Student: The target is a putative alkylmercury lyase from Spirochaetota, possibly a single domain: MGTMNITFLYFNGCPNSEPTLENLKTALAELNFDADLSIIEVKDPQQAASLGFLGSPSILVEGRDLETGRPPAGSAFSCRIYEIEGRRTGRLPKDYIKARLQSLAQTLG

The starting antibody Fv is: VH: QVQLQQSGAELVKPGASVKLSCKASGYTLTLDYIYWVKQRPGQGLEWIGEIQKSNGDTNFNEKFKSKATLTVDKSSSTAYMQLSSLTSEDSAVYYCTRPNDDGYWGQGTLVTVSA VL: DIQMTQSPASLSVSVGETVTITCRASENISNMLAWYQQKQGKSPQLLVYAADLLEDGVPSRFSGSGSGTQYSLKINSLQSEDFGSYYCQHMGGPPYTFGGGTKLEIK

Here is the predicted structure of the unmutated complex.
């Protein structure tokens, strides 16, 4: 299993950015995944469009969005709303990230 | 959990300078922007500026560009704001906050400028 | 720079009433707006981010709404602990200016 390329995308002022990043780091450590984590600040709507940024925060695993499992379609320079277990949330819980990482690793591997 | 501990109240004379500190504690913070905010007694909030710890880059509200200097000491996780050429208009509570981490604010530092 | 116009400047209401506070941005901020509550002698606390998302632990009687340049904070069934000052702030790029504030007084 090679190193997994992960990109964390956010904008400055998003209160969910650091908590979600910490959850991602913890999830990777608990899974013992070897990952190359890139952190990208998205600074304006033009950059959001060029990066396929779906809102803050977003996590890409080998170019695939963590939530959808597919490459990003479209873009938004805004906070991102997730619906997880029937709840709307702006941050990704650790256990959700773990499950998605495991699922994507099986699909990619 | 992250906490922001600010330095204590300052009583200073007009024309002097003061340096305020804001120390982050808790887990290692990767997204390291710190904002500074002014609030005069009985008045609203004014965004002063920001500093990014990783590269020292700053942005300011133009109103404060010649008044405030922002620095950071990475080894102590402490941000500083120096206010220069103090006048009575600078008497205020000054807050630091970390916008990317649950919107936590420091407790504020009261600066009183009095002859 | 983006200016934030907040109204009303003050409001006196009874417990149980519904309150709406508004902010207008001088240009489109694409829902990049936060609302803060500040109680007397305390630091501000985040209530709403991204115009309509509640911060964890904020009572559901608070709600944010709006788009483009017009935004509102609504407090349903006002409680005695809700008095204090409220501020909007845009998050669309520096400088991140605040609205002028709304002092909410309980009759």

How does it sit?

Tutor: Every structure and change in binding here is computed, not measured. Numbering is sequential along each chain; binder residues carry HC (heavy chain) or LC (light chain), and bare residues are the target's.

Both chains surround the loop from F11 to P15. HC N100 hydrogen-bonds to N12 and the backbone of G13 and C14, while CDR-H1 lies against the helix bearing E18. The light chain also covers F77 to I81.

Student: Does HC Y33S with LC E55S make this a better binder?

Tutor: No, a far worse one, by prediction. HC Y33 packs on N12 and hydrogen-bonds to E41, and LC E55 forms a salt bridge with R91. Serines are probably too short for either job, and no reliable pose emerges.

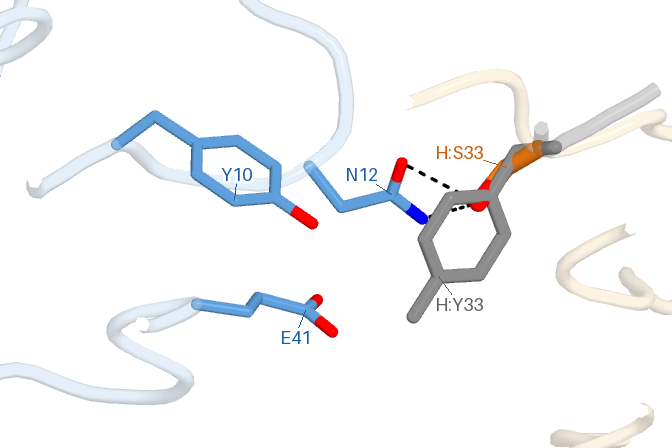
HC Y33S near Y10, N12 and E41, with the old side chain gray, the new orange and target residues blue. Only one of the repeated predictions is pictured each time, with dashes for its possible hydrogen bonds; the description keeps to bonds found in a majority of the models.

Student: How does LC A50F compare in affinity?

Tutor: It is predicted to fall far short, with no convincing placement. This CDR-L2 alanine rests against C79, where a phenyl ring probably has no room.

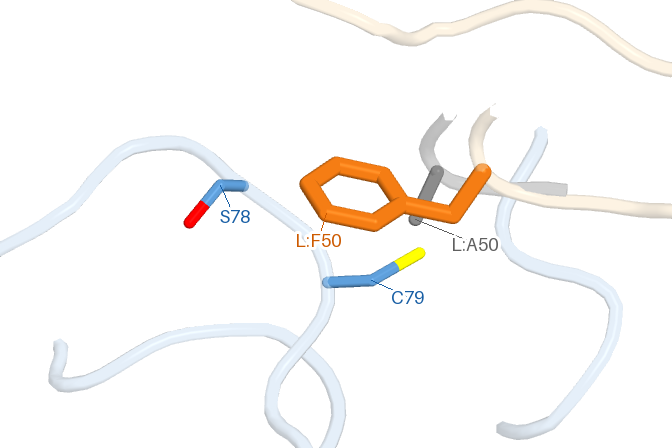
LC A50F beside S78 and C79.

Student: Does LC S30N/M91F hold the target more tightly?

Tutor: Seemingly yes, with a large predicted gain. In CDR-L1, LC N30 hydrogen-bonds to the F77 backbone and packs on S78, which the serine only grazes. In CDR-L3, LC F91 keeps methionine's contact with G13 and adds F11. HC Y35 also gains a hydrogen bond to N12. Credit can't be divided, but both changes enter the working design.

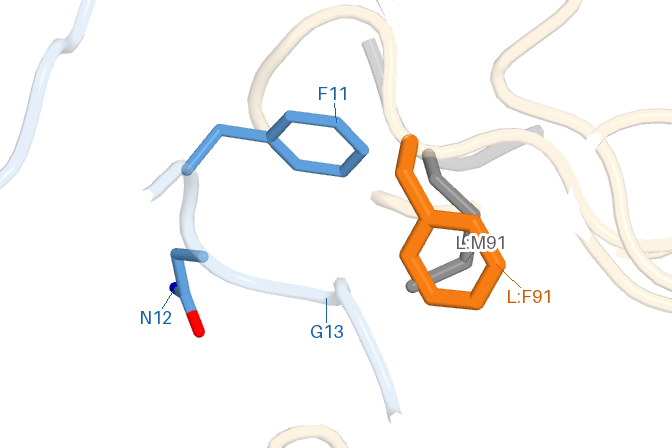
LC M91F with F11, N12 and G13.

Student: Does HC D102M with LC Y96A push affinity up or down?

Tutor: Neither, the prediction suggests. Methionine keeps the backbone bond to P15 and trades the R91 salt bridge for packing, while alanine loses tyrosine's hydrogen bond to N12. Elsewhere, HC R98 pairs with E18. Gains and losses may cancel, and neither change is kept.

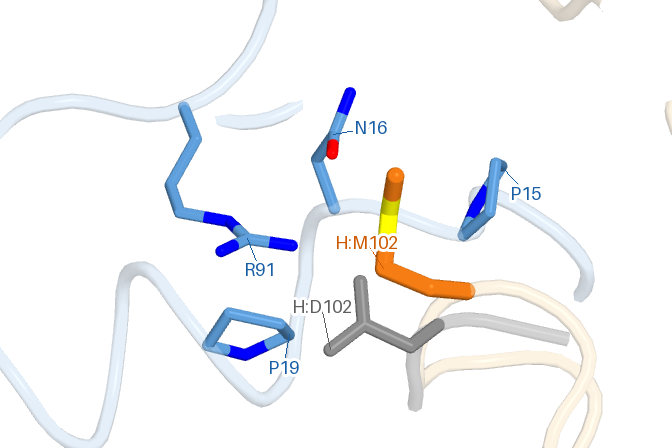
HC D102M among P15, N16, P19 and R91.

Student: Evaluate HC Y33N with LC N30D against the working design.

Tutor: It probably underperforms, by a wide computed margin. HC N33 only brushes N12 and E41, which the tyrosine engages. LC D30 loses the F77 backbone bond, plausibly because aspartate lacks the amide's hydrogen donor.

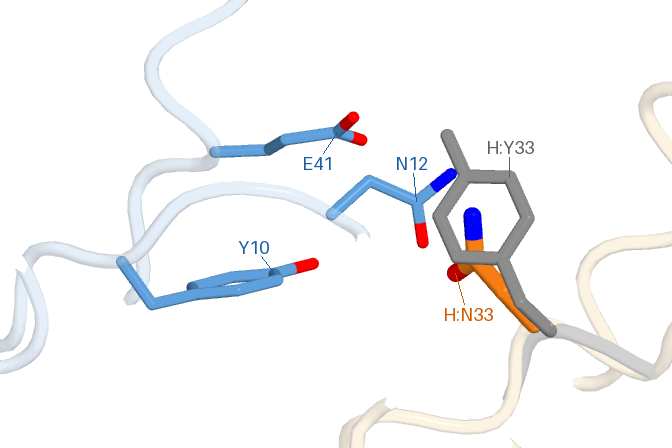
HC Y33N with Y10, N12 and E41.

Student: Does LC M32W/A50V improve the binder?

Tutor: No, it is predicted to be far worse, and its pose is uncertain. Flexible LC M32 fits against F11, F77 and S78, near LC A50 on C79. Rigid tryptophan, branched valine or both may crowd that patch.

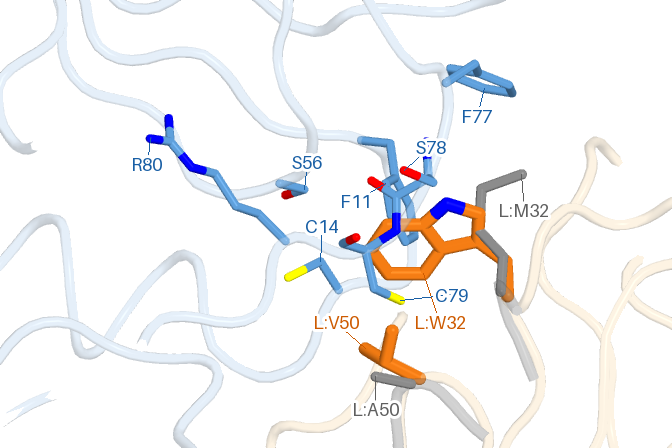
LC M32W/A50V laid onto the earlier design's pose, near F11, F77, S78 and C79.

Student: How does HC I34M/P99R compare?

Tutor: It falls far short in the model, without a dependable pose. HC I34 has no steady target contact, and HC P99 only skims N12 to P15. Arginine may crowd that loop, or losing proline may reshape CDR-H3; the contacts don't settle it.

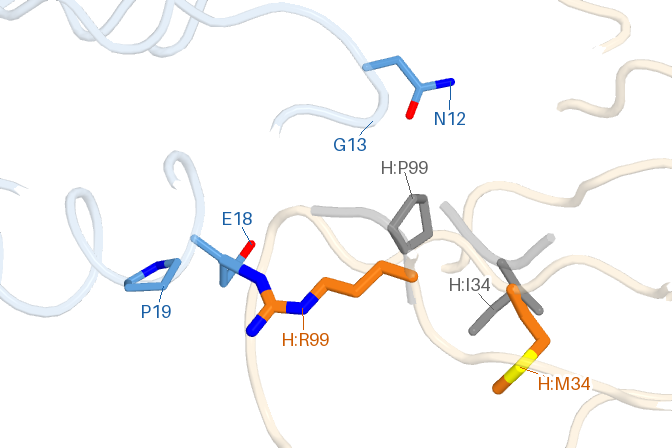
HC I34M/P99R near N12, G13, E18 and P19.

Student: Does LC L53F grip more tightly?

Tutor: Seemingly not; its predicted grip loosens. Leucine packs on I81, R88 and T89. Phenylalanine loses T89, and the neighboring salt bridge from LC D52 to R88 disappears. A flat ring apparently fits this surface less well.

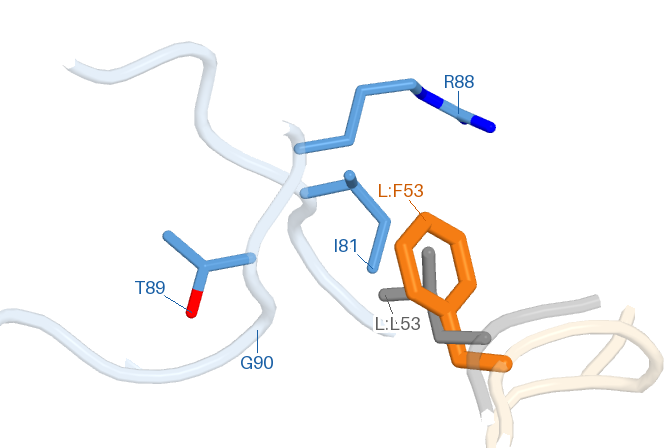
LC L53F with I81, R88, T89 and G90.

Student: Which way does HC T28Q/N100W move affinity?

Tutor: Sharply down, by prediction, leaving no trustworthy pose. HC T28 hardly meets E22, whereas HC N100 sits amid hydrogen bonds to N12, G13 and C14. Tryptophan is unlikely to fit that polar niche, making it my suspect, though it isn't tried alone.

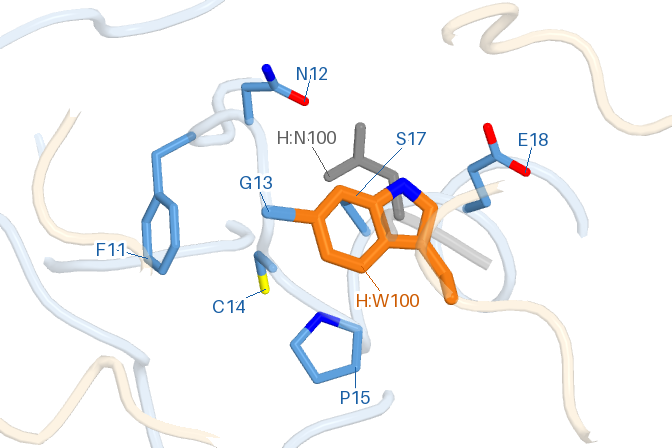
HC N100W beside the stretch from F11 to P15, S17 and E18.

Student: How do you rate HC N100L with LC L53F?

Tutor: It probably underperforms badly, and the model cannot place it reliably. Leucine is near asparagine's size, but its side chain cannot hydrogen-bond. LC L53F alone costs less, which suggests that losing the amide adds to the harm.

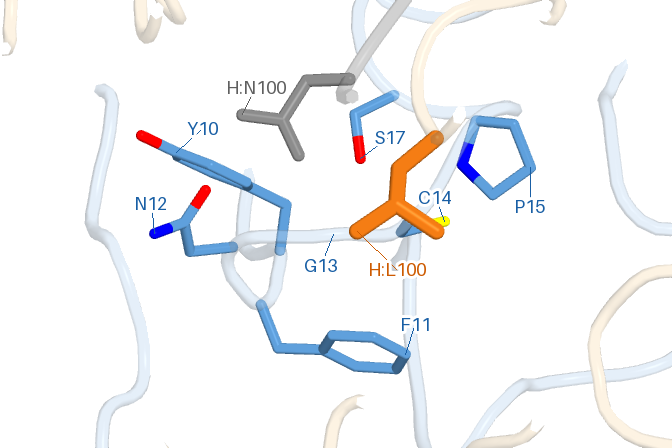
HC N100L laid onto the earlier design's pose, near N12, G13 and C14.

Student: Does HC L29S make a better binder?

Tutor: Yes, it is predicted to, and it joins the working design. Both side chains pack on E18, so the contacts don't explain the gain. A small polar residue may simply suit the glutamate's surroundings better.

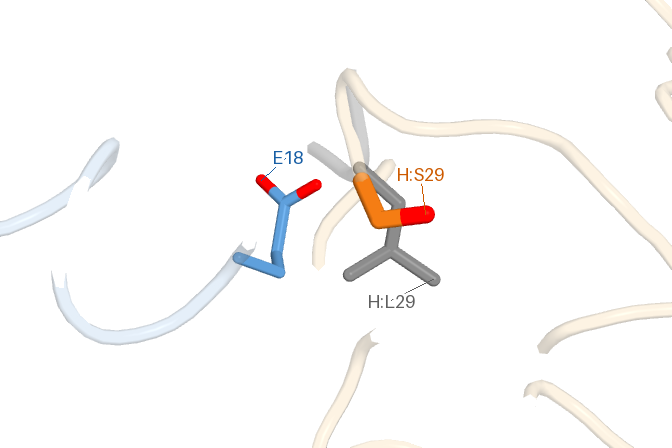
HC L29S next to E18.

Student: Where does HC Y27L with LC D52Q stand?

Tutor: It closely matches the working design in predicted affinity and isn't adopted. HC L27 gives up tyrosine's packing on E22. LC Q52 replaces the R88 salt bridge with a hydrogen bond and reaches I81, so its extra length may compensate.

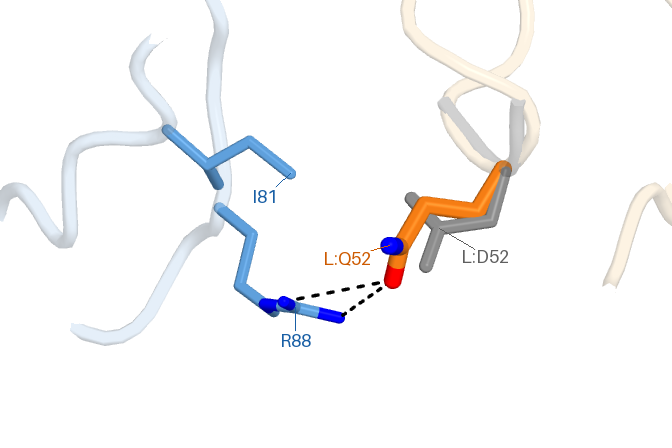
LC D52Q with I81 and R88.

Student: Does LC Y49R/L53A hold on more tightly?

Tutor: Seemingly not; the modelled grip loosens greatly. Like the framework tyrosine, LC R49 packs on P15 and N16, but despite a hydrogen bond to N16, it brings positive charge close to R91. LC A53 forfeits leucine's packing on I81, R88 and T89. Repulsion and lost packing could both contribute.

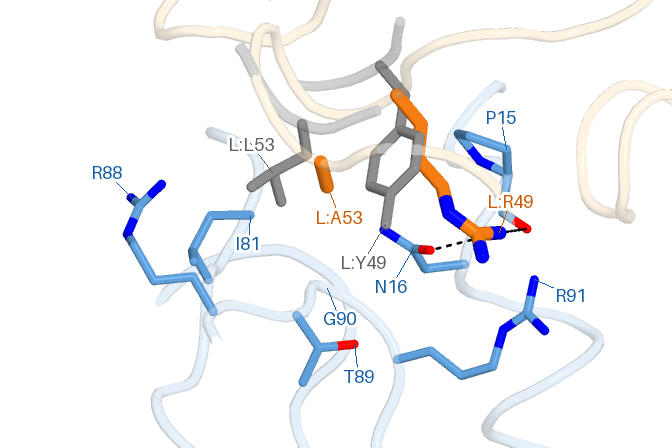
LC Y49R/L53A with P15, N16, I81 and R88 to R91.

Student: Does HC Y33R with LC A50L raise or lower affinity?

Tutor: It lowers it steeply in the prediction, and no credible pose results. Arginine could in principle pair with E41, but gives up the ring lying on N12. Leucine again puts bulk against C79, which might suffice to explain this.

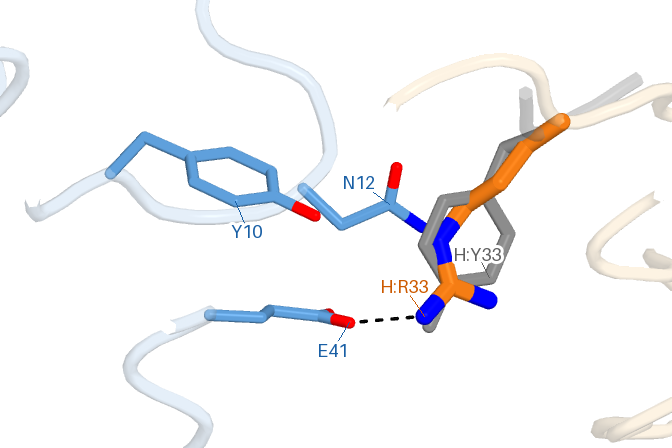
HC Y33R near Y10, N12 and E41.

Student: Assess HC Y35L with LC F91L.

Tutor: It probably underperforms, with a large computed loss. HC L35 loses tyrosine's packing and hydrogen bond at N12, while LC L91 drops F11 and only grazes G13. Both leucines seem to lack the reach this loop needs.

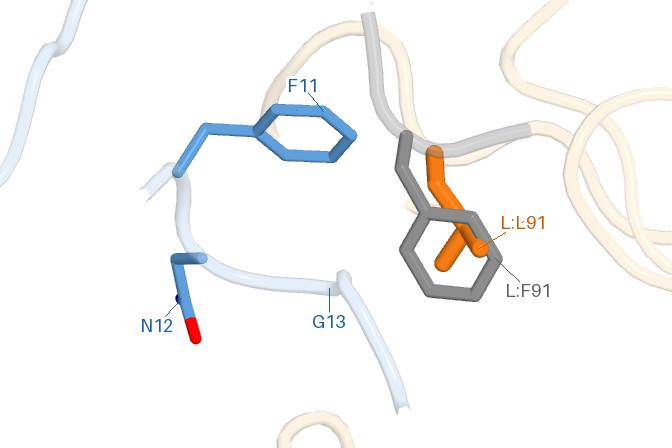
LC F91L with F11, N12 and G13.

Student: Does LC D52E/G92Y make it a better binder?

Tutor: Yes, according to the prediction, and both changes are carried forward. The longer LC E52 keeps the R88 salt bridge and also packs on I81. LC Y92 lays a ring against P45 and F77, where glycine offers almost nothing. Either could be responsible.

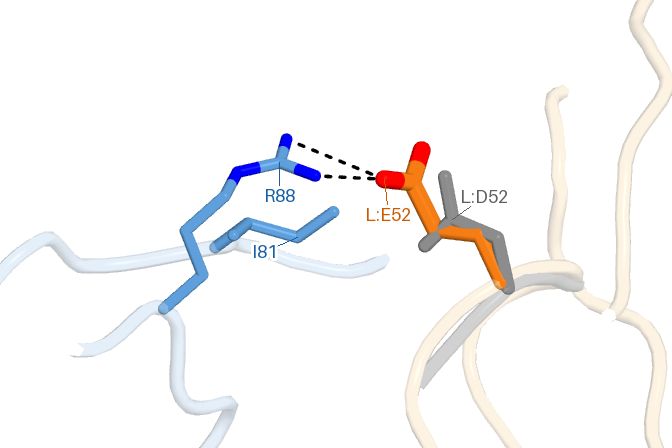
LC D52E with I81 and R88.

Student: How does LC F91M/Y92G measure up?

Tutor: Its predicted affinity is about the same, so the working design stays. LC M91 now packs on both F11 and G13, as the phenylalanine does. LC G92 loses the packing on P45 and F77, while LC N31 gains contact with C79. Neither ring appears essential, hinting that LC N30 and LC E52 matter in the earlier gains.

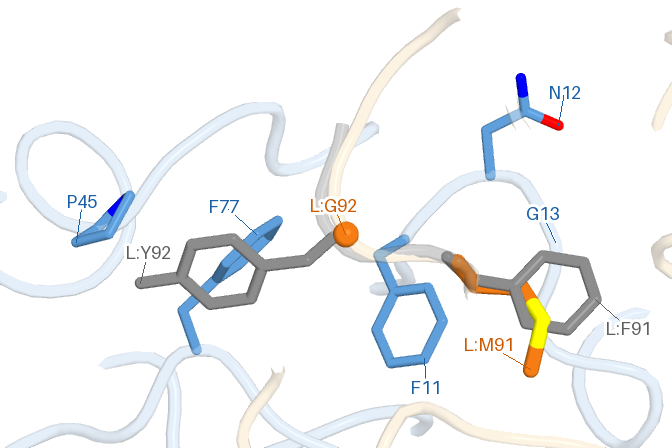
LC F91M/Y92G near F11, N12, G13, P45 and F77.

Student: Does HC D102G tighten the hold?

Tutor: Seemingly not; the predicted grip stays similar, and the change is left out. Glycine loses the R91 salt bridge but keeps the backbone bond to P15, as methionine does. That charge pair seems to add little.

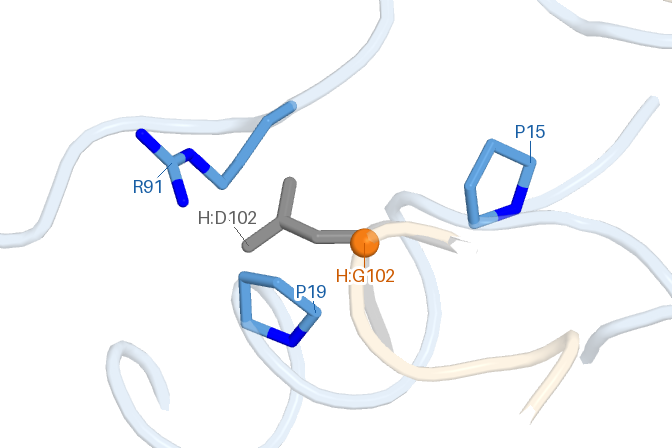
HC D102G with P15, P19 and R91.

Student: Which design comes out best overall?

Tutor: The one with HC L29S and LC S30N/D52E/M91F/G92Y, predicted to bind far better than the start, with a confidently modelled interface: VH: QVQLQQSGAELVKPGASVKLSCKASGYTSTLDYIYWVKQRPGQGLEWIGEIQKSNGDTNFNEKFKSKATLTVDKSSSTAYMQLSSLTSEDSAVYYCTRPNDDGYWGQGTLVTVSA VL: DIQMTQSPASLSVSVGETVTITCRASENINNMLAWYQQKQGKSPQLLVYAAELLEDGVPSRFSGSGSGTQYSLKINSLQSEDFGSYYCQHFYGPPYTFGGGTKLEIK

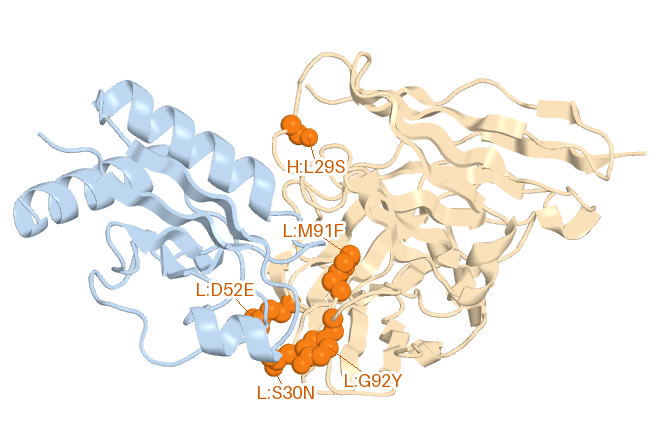
The final complex, target pale blue and binder pale orange, with side chains that differ from the start as orange spheres.

Student: So what does this target want from a binder?

Tutor: The predictions favor a polar network around N12, G13 and C14, with an amide at HC N100 and tyrosines at HC Y33 and HC Y35, though these are only replaced alongside other changes. By E18, they prefer HC S29 to leucine.

On the light chain, they favor a hydrogen donor for the F77 backbone at LC N30, a small residue against C79 at LC A50, leucine at LC L53, and a long acid reaching R88 and I81 at LC E52. Phenylalanine and methionine both appear to serve against F11 and G13 at LC 91, while the side chains of LC Y92 and HC D102 look dispensable.

They argue against bulk beside C79, a ring at LC 53, hydrophobic replacements for HC N100 and, more tentatively, positive charge near R91.